Fitting a nanobody to a PadR domain

How can a binder grip a greasy patch ringed by arginines? The target, the PadR N-terminal domain-containing transcription regulator of a Thermoproteota archaeon, poses this problem on a largely helical surface, where burying hydrocarbon must be reconciled with accommodating charge. The structures and effects here are computed: a model's assessment of each predicted interface decides the outcome, and nothing is assayed.

Target: MAPGRGPEMGRRWRWGARGAGLYGLYPTLVLLMISKGHTHGYEIKRRIEELTGSPLPEGLIYVTLRRLEASGLVVSTPVPGDPRGKRVYQLTPAGWQVLSARLAELRAMKGFIDAVLRFYEGGP

Starting nanobody: QVQLQESGGGLVQAGGSLRLSCAASGRTFSIKVMGWFRKAPGKEREFVAAIRWSDGSTYYADSVKGRFAFSRDNAKNTVYLQMNSLKPEDTAVYYCVADDFFDVVSPNPEAYFYWGQGTQVTVSS

The predicted pose of the binder on its target:
Amino acid sequence: MAPGRGPEMGRRWRWGARGAGLYGLYPTLVLLMISKGHTHGYEIKRRIEELTGSPLPEGLIYVTLRRLEASGLVVSTPVPGDPRGKRVYQLTPAGWQVLSARLAELRAMKGFIDAVLRFYEGGP
Amino acid sequence: QVQLQESGGGLVQAGGSLRLSCAASGRTFSIKVMGWFRKAPGKEREFVAAIRWSDGSTYYADSVKGRFAFSRDNAKNTVYLQMNSLKPEDTAVYYCVADDFFDVVSPNPEAYFYWGQGTQVTVSS
């Protein structure tokens, strides 16, 4: 529960080390955006910011994409003739499998959260 | 949020054995992969071994397969690297590594977020 509009204007989501707040979901969100056809880093970052309502550090997307590629979950190819050296990302078969597993985990978490909140609110 | 502490390094004669330990602390429940890399002078960091946490599968670099054995103690959040039949070429700083994104083992050091301080292993001829 966030406090009112005092010096600490409620709980702020912080983008930092892996496993903190929304950053624990960030690699899954990157895979998700690629699965939806958002194939380059800036576009992926913008779509995640739109989905979550929170700005992301500029470099976090590229660190994340580098790690996903190093883990074999995505591959990248340069866009021919692009003066900025833009790369296009695609999921590998392993990337699709990991995304599917992570989305199933999110569904289970949602069910758990719903049950807890119903109990607090006087459910059965 | 994971901290890794290596121990067990030292000087050993060729043909000898050494056992490295790596204790994990902090948010250890989030660990998906743990492993070992090594760095010899003038060489790139080299994958040595790793374990996938979900099913306990172990993976080894070809250069150490059959000589090194990776194991874990879930009760202590500790992994071990038993190194047998050591060669001078095994001389390196050995780093414990971990990742908490996905349970995917990779030989690429950039796949791992958490790194220990390293422990020196020296194999004399």

Numbering runs sequentially along each chain, without an antibody scheme. Mutations are always in the nanobody, in CDR3 unless noted. Each variant is built on the best design so far and compared with it.

What happens with Phe101Val, Glu110Pro and Phe113Asn together? Phe101 lies against target Arg18 and Pro27, Glu110 forms a salt bridge with target Arg66, and Phe113 touches target Arg18 and Arg67.

Result: The combination is predicted to be damaging, with no reliable pose. Losing two rings and a charge could explain this, but their shares are unknown.

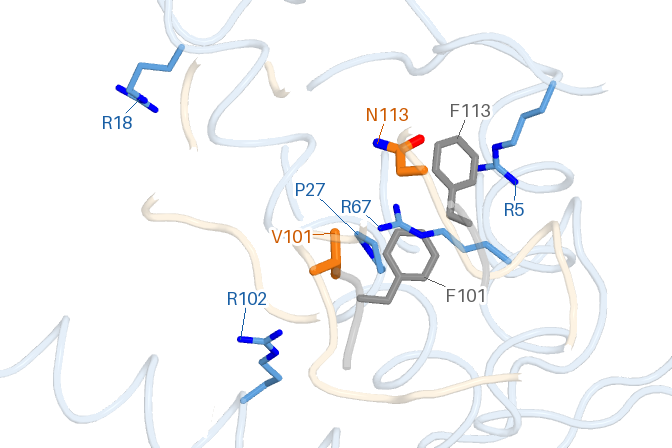
Phe101Val and Phe113Asn near target Arg18, Pro27 and Arg67, with old side chains gray, new ones orange and target residues blue. These views use one predicted model apiece and draw its polar contacts as dashes; the text follows the consensus of the predictions, so the two can differ.

What about Lys32Arg, Asn108Leu and Phe113Leu? In CDR1, Lys32 sits near the like charge of target Arg102. Asn108 touches target Ala70, and Phe113 touches target Arg18 and Arg67.

Result: These are predicted to be advantageous, and all three are kept. Arg32 packs against target Arg102 and pairs with target Glu105, perhaps offsetting the repulsion. Leu108 stays on target Ala70 and Leu113 on target Arg67. The pose shifts: Asp100 now pairs with target Arg67, and Phe101 gains target Thr28 and Leu31 as Phe102 leaves that hydrophobic patch.

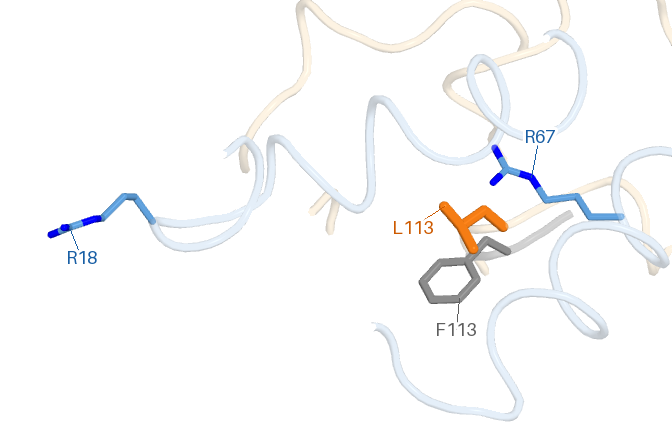
Phe113Leu beside target Arg18 and Arg67.

How does the reversal Leu113Phe fare alone? Leu113 rests against target Arg67.

Result: It is predicted to be severely damaging, and the model cannot place the nanobody confidently. The shifted arrangement may lack room for a ring that the starting pose accepted.

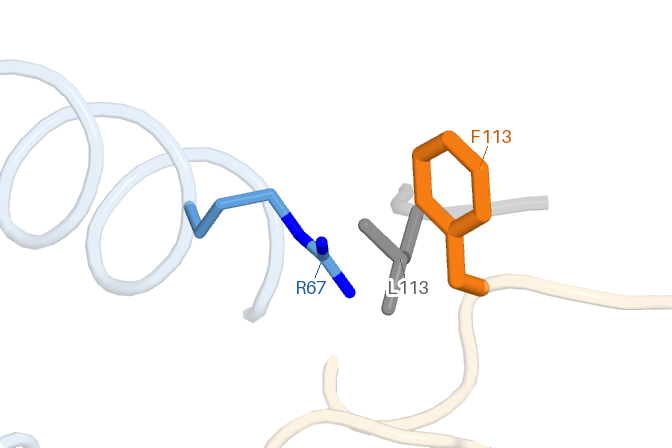
Leu113Phe beside target Arg67.

What follows from Arg32Lys, Phe102Leu and Asp103Met? Arg32 engages target Arg102 and Glu105, Phe102 touches target Ser71, and Asp103 grazes target Arg102.

Result: The prediction is severely damaging, without a dependable pose. Lysine keeps the charge but lacks arginine's flat tip, one possible cause among three changes.

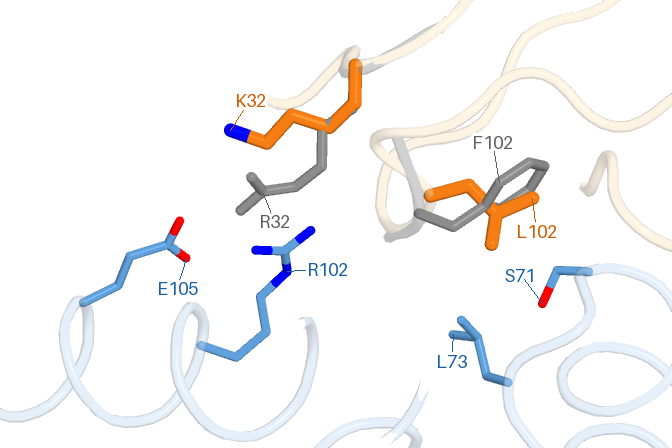
Phe102Leu and Arg32Lys, overlaid on the earlier pose, near target Ser71, Arg102 and Glu105.

And Arg27Glu, Asp100Thr and Leu108Gln? Arg27 in CDR1 brushes target Ala20, Asp100 pairs with target Arg67, and Leu108 covers target Ala70.

Result: This set is predicted to be damaging and leaves the pose uncertain. Removing a salt bridge and making a hydrophobic contact polar are both plausible costs.

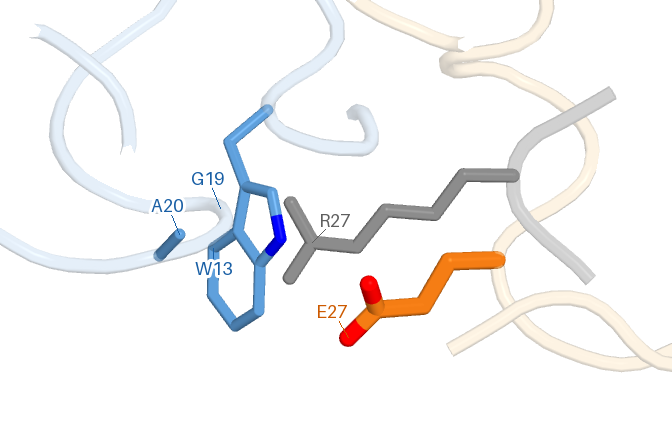
Arg27Glu near target Trp13, Gly19 and Ala20.

What does Phe101Glu do? The ring nestles among target Pro27, Thr28, Leu31, Leu68, Leu73, Val98 and Arg102, and its backbone hydrogen-bonds to that arginine.

Result: Glutamate is predicted to be damaging. It keeps the backbone bond but packs only against target Pro27 and Arg67. Phe102 picks up target Pro27 and Val98, while the Asp100 salt bridge disappears. Despite the nearby arginines, a carboxylate probably suits this greasy pocket poorly.

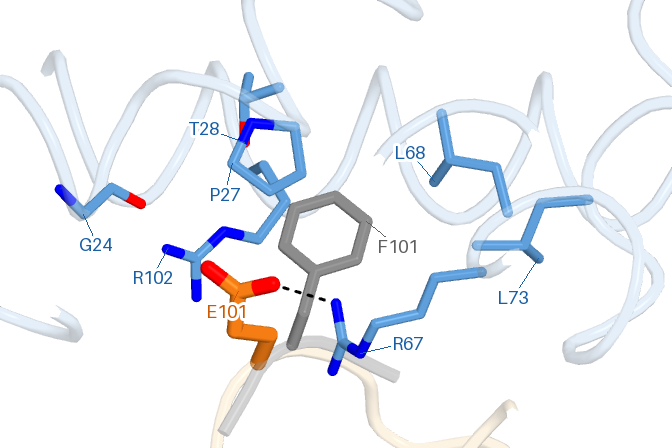
Phe101Glu among target Pro27, Arg67, Leu68 and Arg102.

How do Phe101Trp and Ser106Leu fare together? Phe101 fills the pocket, and Ser106 hydrogen-bonds to the backbone of target Ala70.

Result: The pair is predicted to be severely damaging, and no convincing pose emerges. Either a crowded pocket or a lost hydroxyl could be responsible.

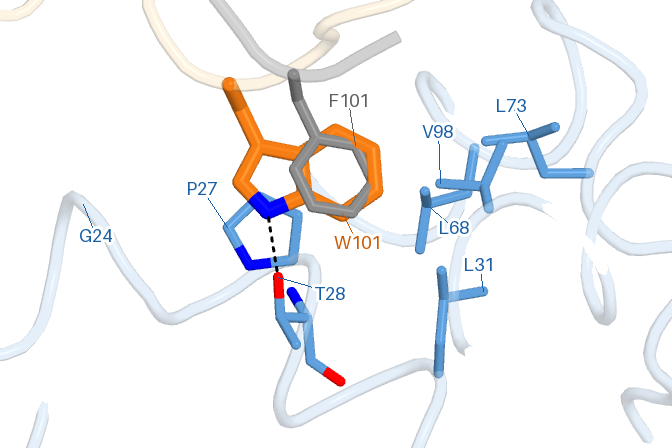
Phe101Trp among target Pro27, Leu31, Leu68 and Val98.

What about Phe102Trp with Glu110Tyr? Phe102 contacts target Ser71, and Glu110 lies against target Arg66.

Result: These too are predicted to be severely damaging. With the pose unresolved, added bulk and lost negative charge remain guesses at the cause.

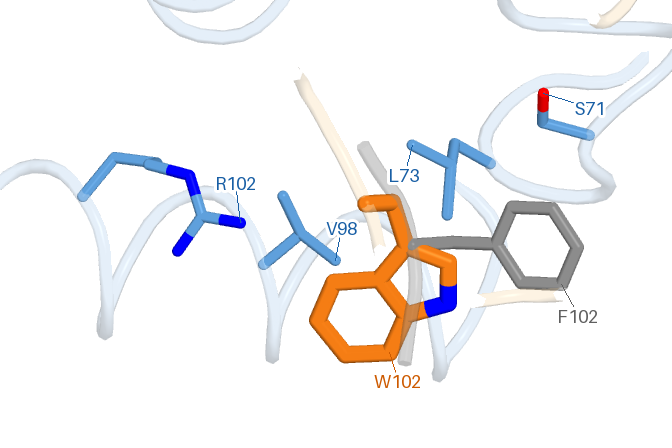
Phe102Trp near target Ser71, Leu73, Val98 and Arg102.

What is the effect of Ser106Arg? The serine bonds to the backbone of target Ala70, near a helix end.

Result: Arginine is predicted to be severely damaging, with no trustworthy placement. A long side chain probably cannot reproduce this close hydrogen bond.

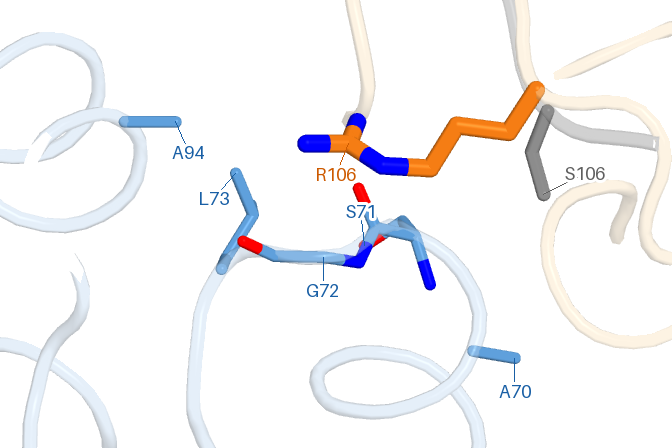
Ser106Arg, overlaid on the earlier pose, near target Ala70, Ser71 and Gly72.

How about Arg32His and Asp99Tyr? Arg32 forms a salt bridge with target Glu105, and Asp99 with target Arg67.

Result: The variant is predicted to be severely damaging and has no settled pose. Both replacements are largely uncharged, so both bridges are probably forfeited.

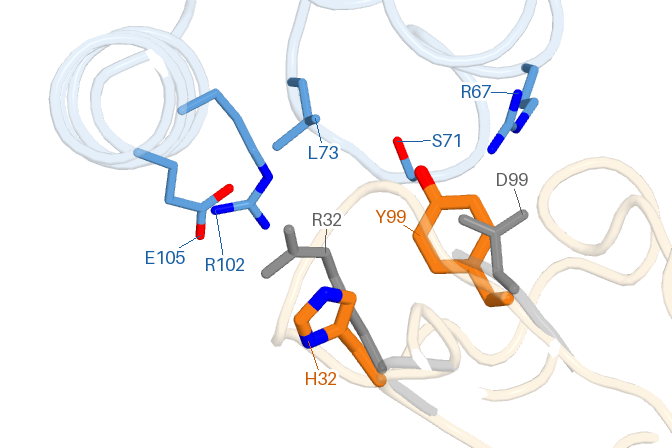
Arg32His and Asp99Tyr, overlaid on the earlier pose, near target Arg67, Arg102 and Glu105.

What does Phe102Tyr change? The phenylalanine touches target Ser71.

Result: Tyrosine is predicted to be advantageous and is carried forward. It packs against target Leu73 and Val98, and Val104 gains target Ser71, although Arg32 stops packing against target Arg102 and Ala111 leaves target Ser71. A hydroxyl may suit the pocket's rim, but the contacts do not establish why.

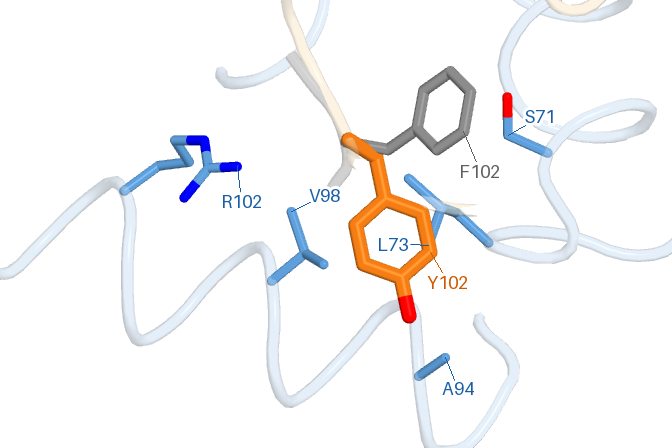
Phe102Tyr near target Ser71, Leu73 and Val98.

What happens with Arg32Gln and Asp99Asn? The existing residues pair with target Glu105 and Arg67, respectively.

Result: The amides are predicted to be severely damaging, leaving no credible pose. They can still hydrogen-bond, which suggests that charge matters at one or both positions.

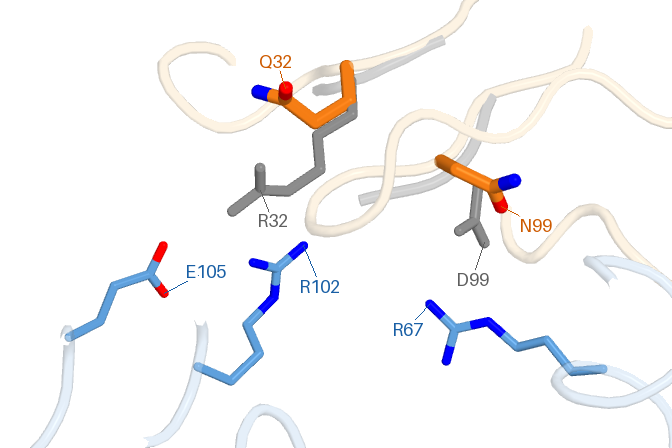
Arg32Gln and Asp99Asn, overlaid on the earlier pose, near target Arg67, Arg102 and Glu105.

And Phe101Thr, Tyr102Thr and Ala111Gly? Phe101 occupies the pocket, Tyr102 touches target Leu73 and Val98, and Ala111 meets target Ala70.

Result: Shrinking all three is predicted to be severely damaging, and the pose becomes doubtful. An underfilled pocket is a likely contributor, though no mutation is isolated.

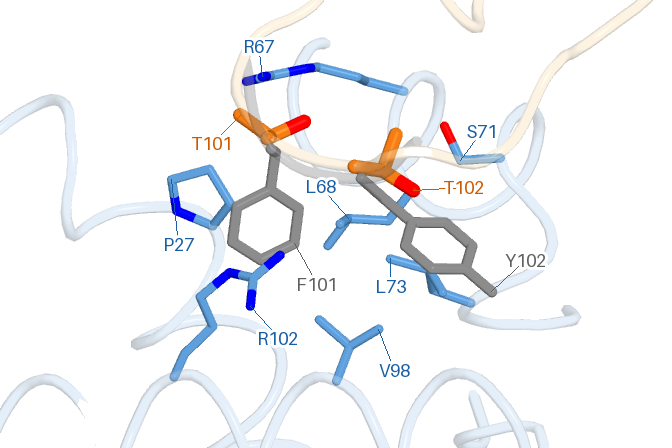
Phe101Thr and Tyr102Thr, overlaid on the earlier pose, near target Pro27, Leu68, Leu73 and Val98.

How do Phe101Trp and Tyr102Phe behave together? Phe101 sits in the pocket, with Tyr102 alongside on target Leu73 and Val98.

Result: The prediction is damaging. The pose shifts, with Trp101 against target Pro27, Thr64, Arg67 and Leu68, while Phe102 takes over most of the pocket. The backbone bond to target Arg102 and the Asp100 salt bridge are lost. Tryptophan may be too large for the earlier seat.

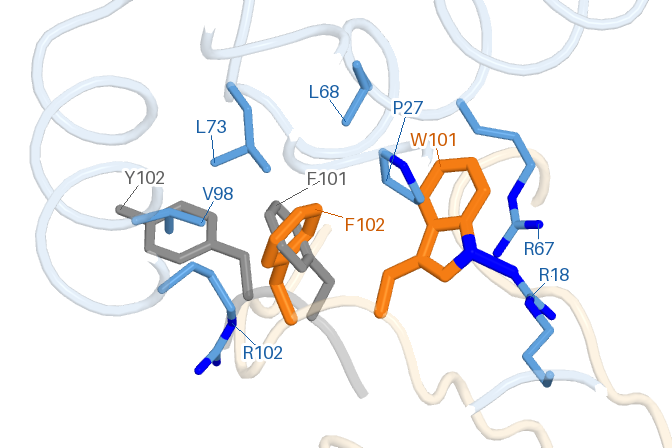
Phe101Trp and Tyr102Phe near target Pro27, Arg67, Leu68 and Val98.

What does Ser106Leu do alone? Ser106 still bonds to the backbone of target Ala70.

Result: Leucine is predicted to be severely damaging, with no secure pose. Since arginine fares similarly, this position appears to need serine's small size, its hydroxyl, or both.

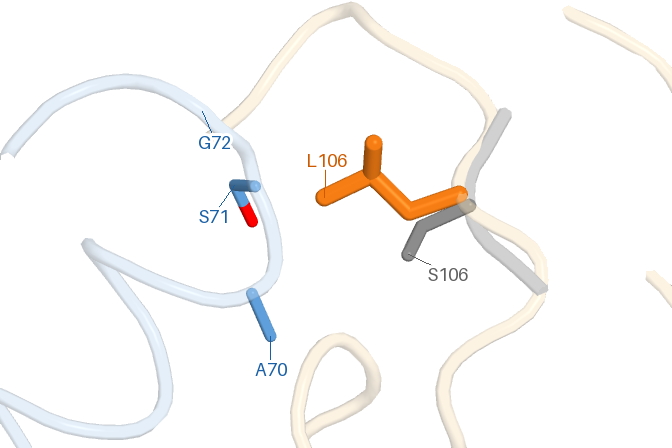
Ser106Leu, overlaid on the earlier pose, near target Ala70, Ser71 and Gly72.

What about Val104Arg with Glu110Asp? Val104 rests on target Ser71, while Glu110 only skims target Arg66, Arg67 and Ala70.

Result: The pair is predicted to be advantageous, and both are retained. Asp110 packs against target Arg66 and Tyr102 gains target Ser71, but Arg104 finds no consistent partner. The shorter acid may sit better beside the arginine, though credit cannot be divided.

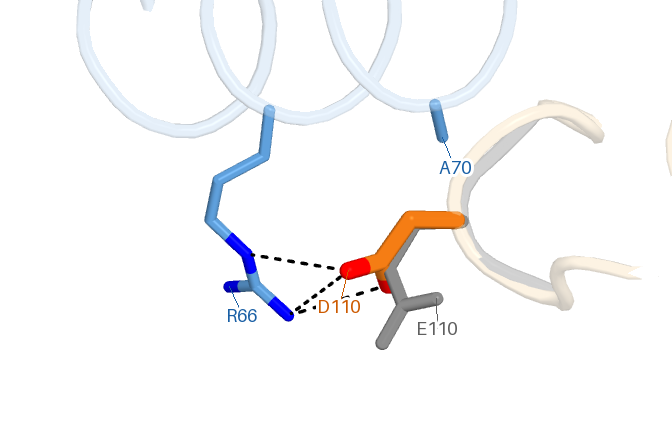
Glu110Asp near target Arg66 and Ala70.

What is the effect of Phe101Tyr? Phe101 remains enclosed by target residues including Leu31, Leu68 and Val98.

Result: One added hydroxyl is predicted to be severely damaging, and the model settles on no pose. Inside the pocket, that group may clash or lack a hydrogen-bond partner.

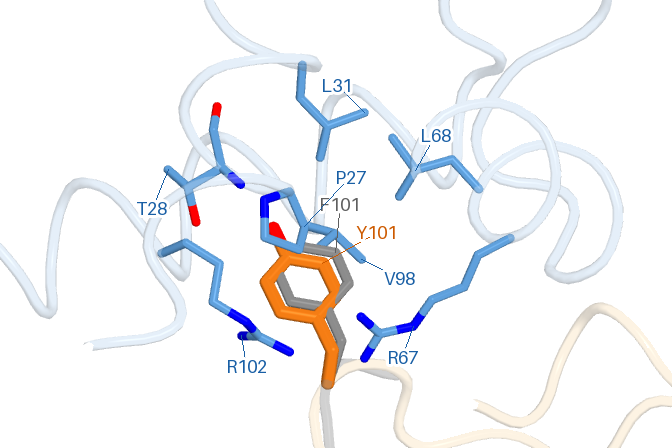
Phe101Tyr, overlaid on the earlier pose, among target Pro27, Leu31, Leu68 and Val98.

How do Val33Ile and Tyr102Ser fare? Val33 in CDR1 has no persistent target contact, while Tyr102 touches target Ser71, Leu73 and Val98.

Result: They are predicted to be advantageous, and both are adopted. Ile33 makes no lasting contact, and Ser102 only grazes the target. Arg104, however, now hydrogen-bonds to the backbone of target Ser71 and packs against target Leu73, and Arg32 again packs against target Arg102. Removing the ring may make room for them, though Ile33 could contribute indirectly.

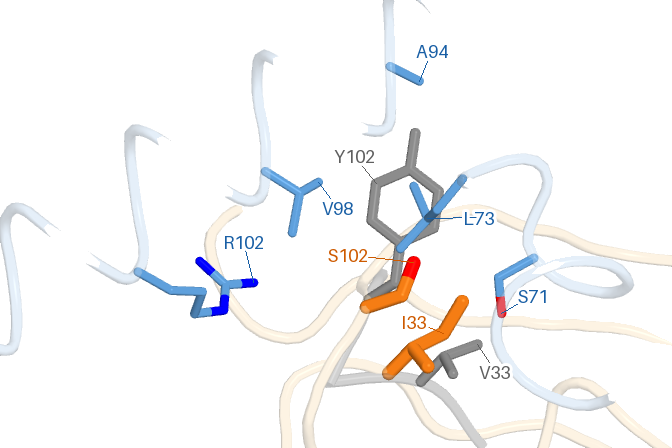
Tyr102Ser and Val33Ile, with target Ser71, Leu73, Val98 and Arg102.

This variant is the best overall, with a confidently modelled interface predicted to be far better than the starting one. It carries Lys32Arg, Val33Ile, Phe102Ser, Val104Arg, Asn108Leu, Glu110Asp and Phe113Leu.

Final nanobody: QVQLQESGGGLVQAGGSLRLSCAASGRTFSIRIMGWFRKAPGKEREFVAAIRWSDGSTYYADSVKGRFAFSRDNAKNTVYLQMNSLKPEDTAVYYCVADDFSDRVSPLPDAYLYWGQGTQVTVSS

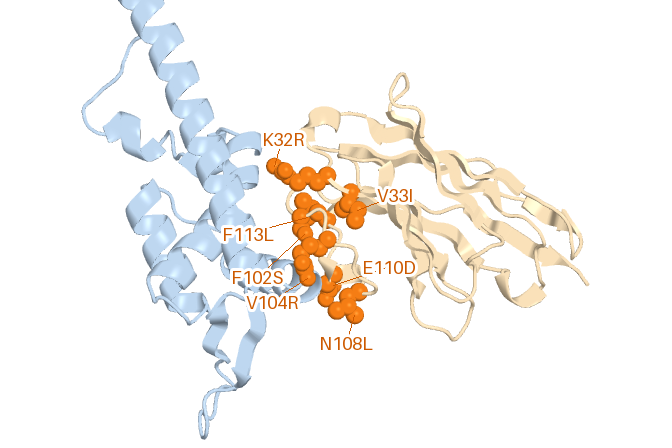
The final complex, with the target pale blue, the nanobody pale orange and side chains that differ from the start as orange spheres.

What does this target want from a binder? The predictions favor phenylalanine at nanobody position 101, filling the hydrophobic pocket, and serine at 106, bonded to the backbone of target Ala70. Around them they favor Asp99 and Asp100 facing target Arg67, and Arg32 reaching target Glu105, although these charges are changed only in combinations. Leu108 and Ala111 cover target Ala70, Leu113 rests on target Arg67, and position 102 can be small when Arg104 reaches target Ser71 and Leu73.

The predictions argue against polar or larger side chains at 101, bulky replacements at 106, phenylalanine at 113 in the shifted pose, and neutralizing positions 32 and 99 together.